Designing a minibinder for a gammaproteobacterial ATPase

The starting design is a helical minibinder of 74 residues, and the model cannot place it on its target with any confidence. That target is an ATPase from Gammaproteobacteria, possibly just one domain of it. All structures and binding effects described here are computed, and none has been measured.

Target sequence: MSDSSAVIRTERAAFEQQTDGWKVMLERELATVPAQVWTWLTDPDHLRQWLAPGEMDLSPGGRVRIEFEMSGEPIDSHIIELEPERHLTYSWSNGDAPRRPLRWDLAPTNSGTRLTLTIGLLPEDQIAISAAGWDAHLQMLEAAVAGVPLSFPVARFKESRSRFEEALSASP

Starting binder: MESRDEKQYEVVKKFFKLYRIIKKNKSSSSSSESIKEIIEEILKKLKSFSDEEIKDILELLPAFMFFNPRFFKR

Structure prediction before any mutation:
Amino acid sequence: MSDSSAVIRTERAAFEQQTDGWKVMLERELATVPAQVWTWLTDPDHLRQWLAPGEMDLSPGGRVRIEFEMSGEPIDSHIIELEPERHLTYSWSNGDAPRRPLRWDLAPTNSGTRLTLTIGLLPEDQIAISAAGWDAHLQMLEAAVAGVPLSFPVARFKESRSRFEEALSASP
Amino acid sequence: MESRDEKQYEVVKKFFKLYRIIKKNKSSSSSSESIKEIIEEILKKLKSFSDEEIKDILELLPAFMFFNPRFFKR
């Protein structure tokens, strides 16, 4: 509490101001093992069900390309850190500059996998909307893993954005 | 059938398809015909939505722009 200026927390999300931007952490519990969750983050046939068509070369410095139908430029970057079934980091960018690290962490639990998405170097005016967009995509991931893929959940996005904006406002 | 979210999402996809055509193409004749068709499809679909559903669609556009780093370089 005394260091709340360092980390702001709300349901399944944490926001931390850093020297050169903001870091957001989003968390989900998925009812399958890390090896299976790993395929949902890396396999093109799985990626298209919740995120976008994409391909990854899963090797040190391997290429990452994700084709958002909704955006102007694809994500086209390289793997920064890789430990199969444990963590994966690449830049959420077209090219490796400016760097915008996106990190996935997978931890086994008694009932499946705890998945943590860490989004780095966000500018202040984009924190809530970016976090809400990723939160909605994580709901799509959870649904796809359960075998019932969803379209983008508009109501969830609006609820999350409002909640995140409120949490960020209350902290200064 | 199709959910409300799915119907709204399909309209968002058409807006971004339109955006990409405009960005890639200058003023070719074939590009103008494609733009007109997509606009007509969007307008037809919007007629079936309430004012609140249309507001939801329009609020989604910035959300998806923020997923692309190029839109953040201001």
């Amino acid at each position: 509490m005394s260091d709340s200026s360092a980390v702001i927390r709300t349901e399944r999300a944490a926001f931390e101001q850093q020297t050169d931007g903001w870091k957001v952490m989003l968390e989900r519990e998925l009812a399958t093992v890390p090896a299976q969750v790993w395929t949902w983050l890396t396999d093109p046939d799985h990626l298209r069900q919740w995120l976008a068509p994409g391909e990854m070369d899963l090797s040190p410095g391997g290429r990452v390309r994700i084709e958002f139908e909704m955006s102007g430029e694809p994500i086209d970057s390289h793997i920064i850190e890789l430990e199969p079934e444990r963590h994966l980091t690449y830049s959420w960018s077209n090219g490796d500059a400016p760097r915008r690290p996106l990190r996935w962490d997978l931890a086994p639990t008694n009932s499946g996998t705890r998945l943590t998405l860490t989004i780095g170097l966000l500018p202040e005016d984009q924190i809530a909307i970016s976090a809400a967009g990723w939160d909605a995509h994580l709901q799509m991931l959870e649904a796809a893993v359960a075998g019932v893929p969803l379209s983008f959940p508009v109501a969830r996005f609006k609820e999350s954005r409002s909640r995140f904006e409120e949490a960020l406002s209350a902290s200064p | 059938m199709e959910s409300r979210d799915e119907k709204q999402y399909e309209v968002v996809k058409k807006f971004f398809k339109l955006y990409r055509i405009i960005k890639k193409n200058k003023s070719s004749s074939s590009s103008s015909e494609s733009i007109k068709e997509i606009i007509e499809e969007i307008l037809k679909k919007l007629k079936s939505f309430s004012d609140e559903e249309i507001k939801d669609i329009l609020e989604l556009l910035p959300a998806f722009m923020f997923f692309n780093p190029r839109f953040f370089k201001r």

Mutations always refer to the binder. Each variant is built on the running best, initially the starting design, and compared with it.

1. Problem: What follows from L60→M and F64→W in helix 3, with P69→V and F72→S in the loop after it? Solution: The set is predicted to impair binding and is dropped. Neither design has a reliable placement, so contacts cannot explain the difference.

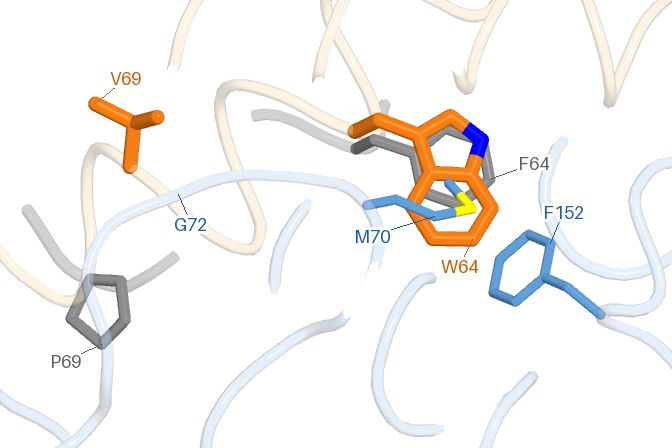
P69→V and F64→W near target M70, G72 and F152, with old side chains gray, new ones orange and target residues blue. These views use one predicted model apiece and draw its polar contacts as dashes; the text follows the consensus of the predictions, so the two can differ.

2. Problem: How does the binder fare with P62→L, F64→H and N68→Q, all in helix 3? Solution: The modelled interaction gets stronger, making this the running best. A defined pose appears: L62 rests on target I129, H64 lies against target M70 and F152, and Q68 touches target F68 and hydrogen-bonds to target S71. Removing a proline may steady the helix, but the three effects cannot be separated.

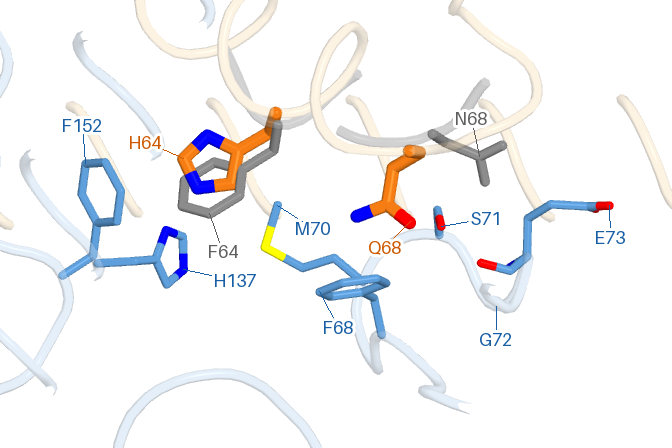
N68→Q and F64→H with target F68, M70, S71 and F152.

3. Problem: Does K7→L in helix 1 matter? Solution: Predicted affinity is essentially unchanged, and K7 stays. Neither side chain keeps contact with the target, which probably explains the indifference, although binder K13 gains a contact with target M70.

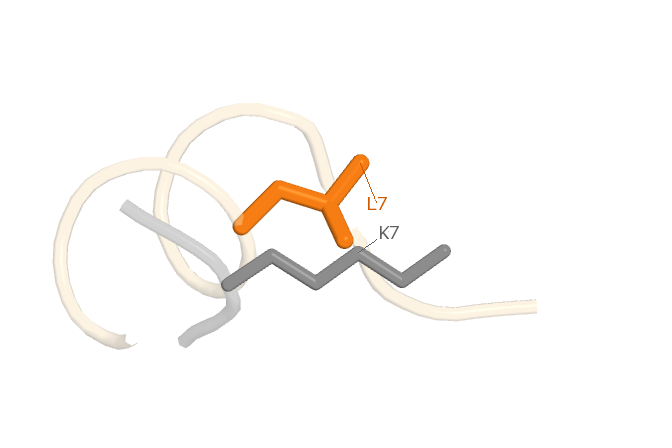
K7→L, with no target residue near enough to draw.

4. Problem: What does F67→V do in helix 3? Solution: It is predicted to be harmless but is not adopted. The phenylalanine sits among target L51, F68, W92, W134 and H137, with a backbone hydrogen bond to W92. Valine keeps only target F68, and binder P69 loses target P74 and N94. The contacts do not explain why so much loss costs so little.

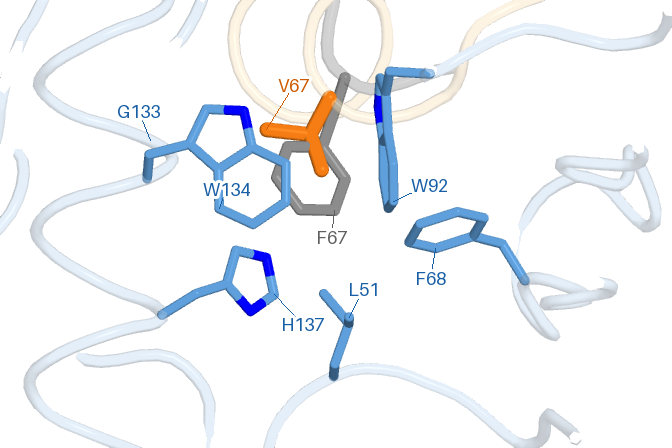
F67→V with target L51, F68, W92, W134 and H137.

5. Problem: What happens with V12→Y in helix 1? Solution: Predicted affinity decreases sharply, so V12 remains. Valine only grazes target M70, and with tyrosine the binder has no dependable pose. The large ring may crowd the interface or the binder's own helices.

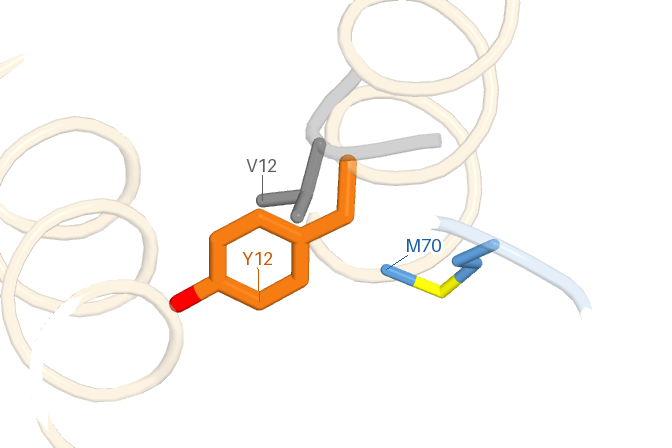
V12→Y beside target M70.

6. Problem: How does K23→R in helix 1 compare? Solution: The two come out level in the prediction, and K23 is retained. Both form a salt bridge with target E73, suggesting that either positive side chain serves.

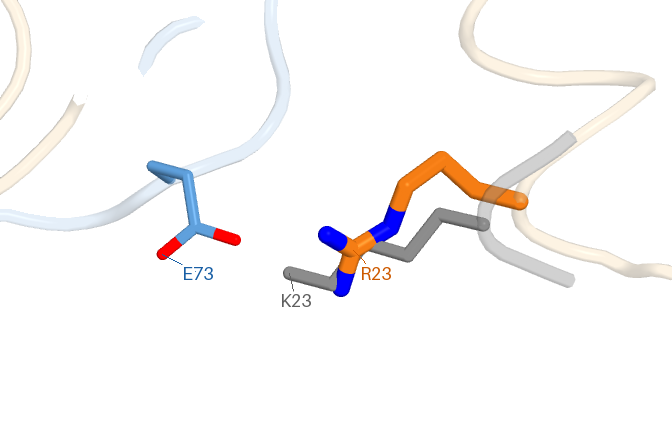
K23→R with target E73.

7. Problem: What is the effect of K55→N in helix 3? Solution: The modelled interaction holds about steady, and the running best stands. Lysine has no lasting target contact, while asparagine brushes target K158. Binder D5 and Q8 lose their bonds to that lysine, but binder Y9, D56 and E59 gain contacts with target F152, V154 and K158, respectively, perhaps compensating.

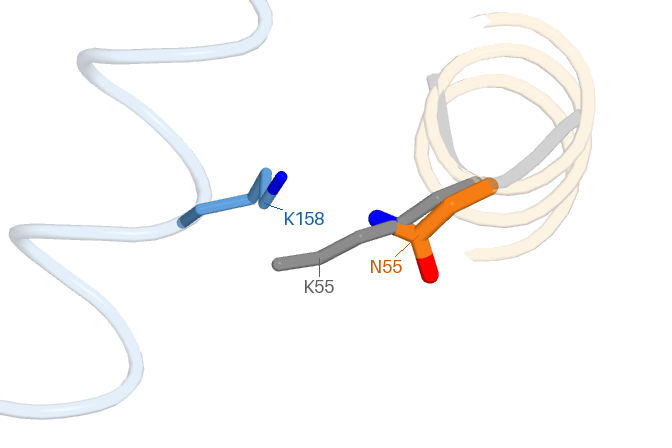
K55→N near target K158.

8. Problem: What comes of A63→Q in helix 3? Solution: It is predicted to be harmful and is discarded. Alanine's methyl group sits against target F157, whereas the glutamine variant cannot be placed confidently. A longer, polar side chain probably fits poorly in this tight, nonpolar spot.

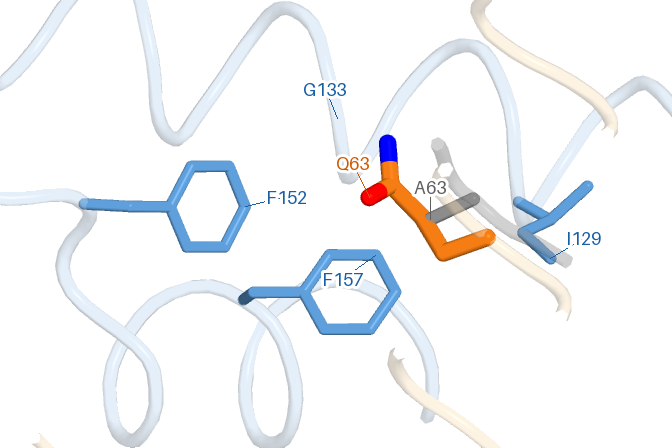
A63→Q with target I129, G133, F152 and F157.

9. Problem: How do Y9→N and F16→E in helix 1 perform with K73→P in the final loop? Solution: The variant comes out far behind in the prediction and is set aside. Previously, Y9 covered target F152 and V154, F16 lay on target M70 and S71, and K73 made a backbone hydrogen bond with target R100. The pose now becomes uncertain. Losing two aromatic rings is a plausible cause, though the proline may contribute.

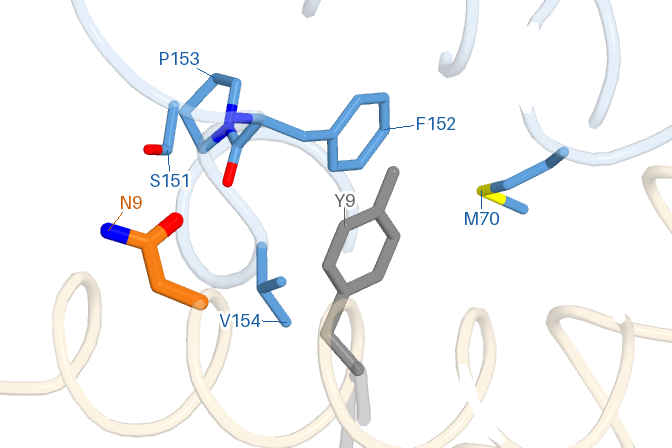
Y9→N with target M70, F152 and V154.

10. Problem: What about K26→Q in a loop, plus E59→L, F66→L and F67→L in helix 3? Solution: Together they are predicted to improve binding, and all join the running best. Position 26 stays clear of the target. L59 still lies against target R161 but gives up the salt bridge, and L66 keeps target Q126 and I129. L67 holds target F68, W92 and W134 and the backbone bond, losing L51 and H137. Binder Y19 gains a hydrogen bond to target E73. No single mutation can be credited.

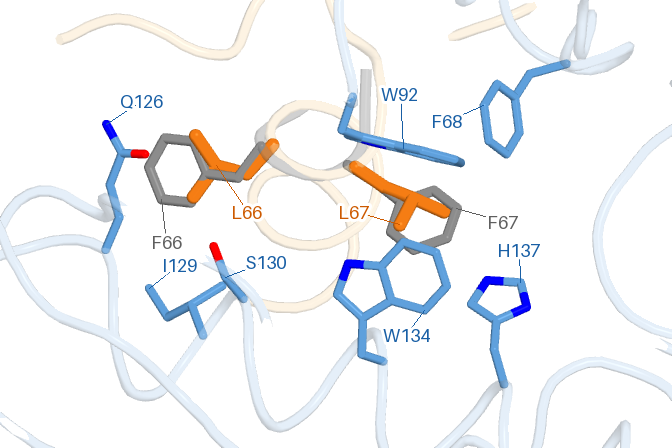
F67→L and F66→L with target F68, W92, Q126, I129 and W134.

11. Problem: Where do Y9→R in helix 1, L62→F in helix 3 and F72→L in the final loop lead? Solution: The modelled interaction gets much weaker, and none is kept. Y9 had touched target F152 and V154, L62 target I129, and F72 target R100 and L122; now no clear pose emerges. Arginine may suit the nonpolar patch poorly, but any of the three could be responsible.

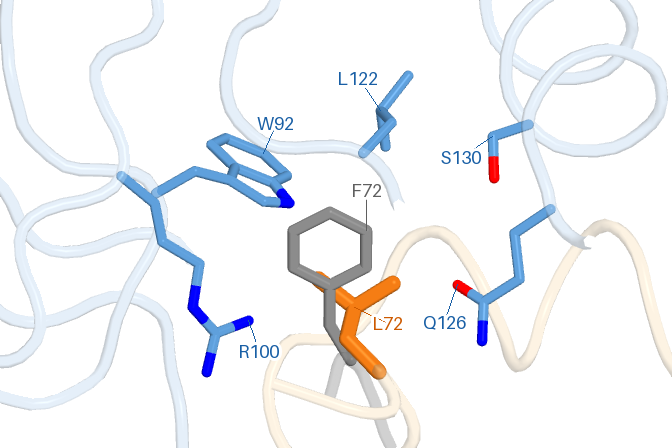
F72→L with target W92, R100, L122 and Q126.

12. Problem: What does P69→N do just after helix 3? Solution: Predicted affinity increases, giving a new running best. Proline touched target I75 and S93, while asparagine makes no steady contact in this model. However, binder L59 and A63 now reach target I129, and binder Y9 reaches target M70. A freer loop may let the helices settle more closely.

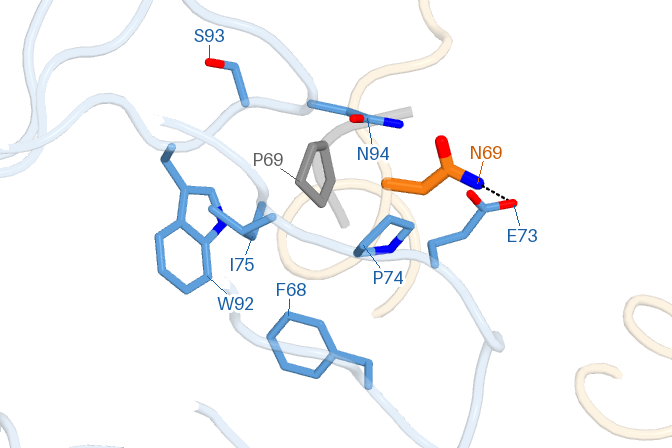
P69→N with target P74, I75, S93 and N94.

13. Problem: What results from Q8→H and R20→H in helix 1, with D56→Q and L60→F in helix 3? Solution: This combination is predicted to impair binding severely and is rejected. Q8 had hydrogen-bonded to target K158, D56 had formed a salt bridge with it, R20 had bonded to the backbone of target M70, and L60 had nestled against target F152, V154 and F157. The placement becomes unreliable, and lost polar bonds cannot be distinguished from possible crowding at position 60.

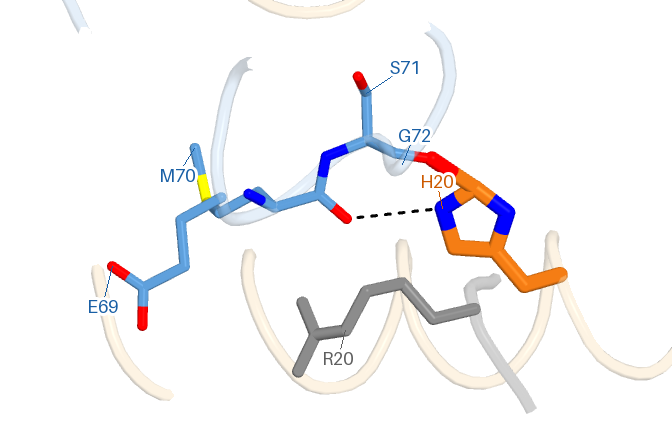
R20→H with target E69, M70, S71 and G72.

14. Problem: How does Q68→I at the end of helix 3 fare? Solution: The prediction hardly moves, so Q68 stays. Isoleucine cannot make glutamine's hydrogen bonds to target S71, but it keeps target F68 and adds target E73. Binder N69 also gains a bond to the backbone of target W92, which may help offset the loss.

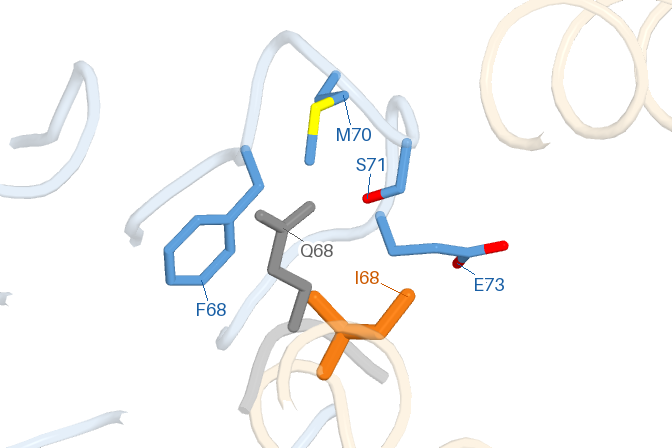
Q68→I with target F68, M70, S71 and E73.

15. Problem: What follows from R70→V in the final loop? Solution: The variant comes out ahead in the prediction and becomes the running best. Arginine has no persistent target contact, and valine only skims target S71 and E73. Such light contact does not readily explain the gain.

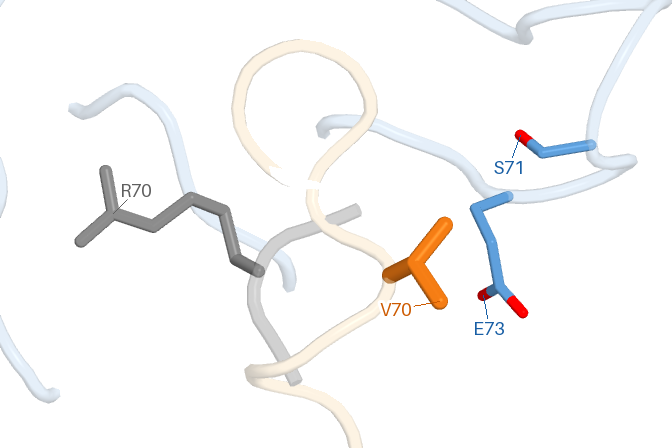
R70→V near target S71 and E73.

16. Problem: Do D51→E, K55→N and D56→E in helix 3 change anything? Solution: They are predicted to be neutral together and are not carried forward. Position 51 remains away from the target, N55 removes a positive charge near target R161, and E56 preserves the salt bridge with target K158. Relieving that possible repulsion brings no evident benefit.

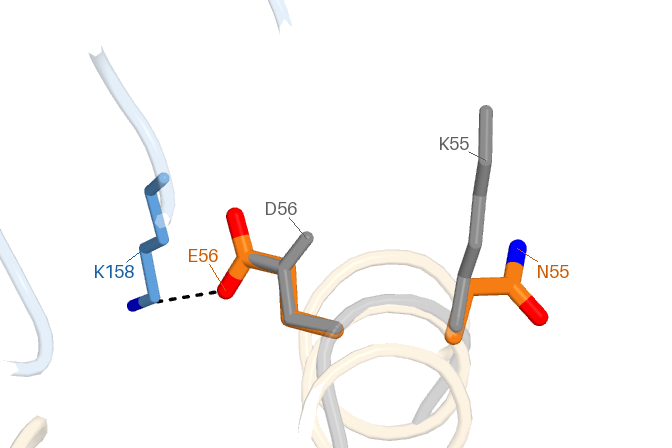
D56→E and K55→N with target K158.

The overall best is variant 15, carrying K26→Q, E59→L, P62→L, F64→H, F66→L, F67→L, N68→Q, P69→N and R70→V. It comes out far ahead of the start in the prediction, with a confidently modelled interface.

Final binder: MESRDEKQYEVVKKFFKLYRIIKKNQSSSSSSESIKEIIEEILKKLKSFSDEEIKDILLLLLAHMLLQNVFFKR

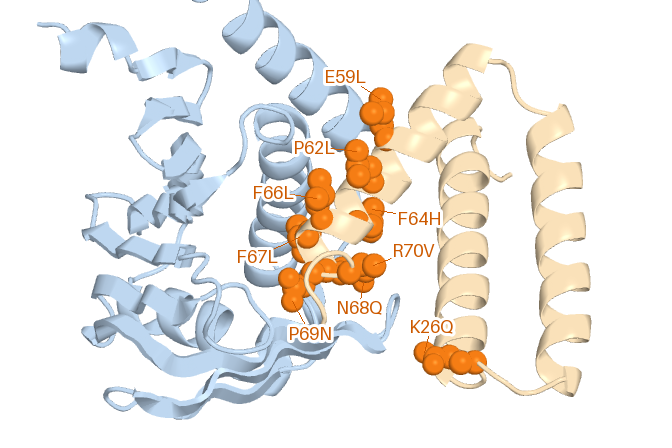
The final complex, with the target pale blue, the binder pale orange and side chains that differ from the start as orange spheres.

The predictions favor a binder that covers this target's nonpolar surface with helices 1 and 3. Aromatic Y9 and F16 lie over target M70, while Y9, L60 and H64 meet target F152. Leucines at binder positions 59 and 62 cover target I129, and A63 fits against I129 and F157. Binder L67 sits among target F68, W134 and H137, though its position tolerates nonpolar side chains of different sizes.

Around this core, the favored design matches charges and hydrogen bonds: acidic D5 and D56 with target K158, lysine or arginine at binder position 23 with target E73, and R20 with the backbone of target M70. Binder Q68 bonds to target S71, although isoleucine does about as well. In the final loop, the predictions prefer asparagine to proline at 69 and valine to arginine at 70; in the final model, N69 hydrogen-bonds to target R100.

The clearest things to avoid are tyrosine at binder position 12 and glutamine at 63, where small side chains are preferred. The predictions also suggest caution in replacing Y9, F16, R20 or L60, though those positions were changed only alongside others.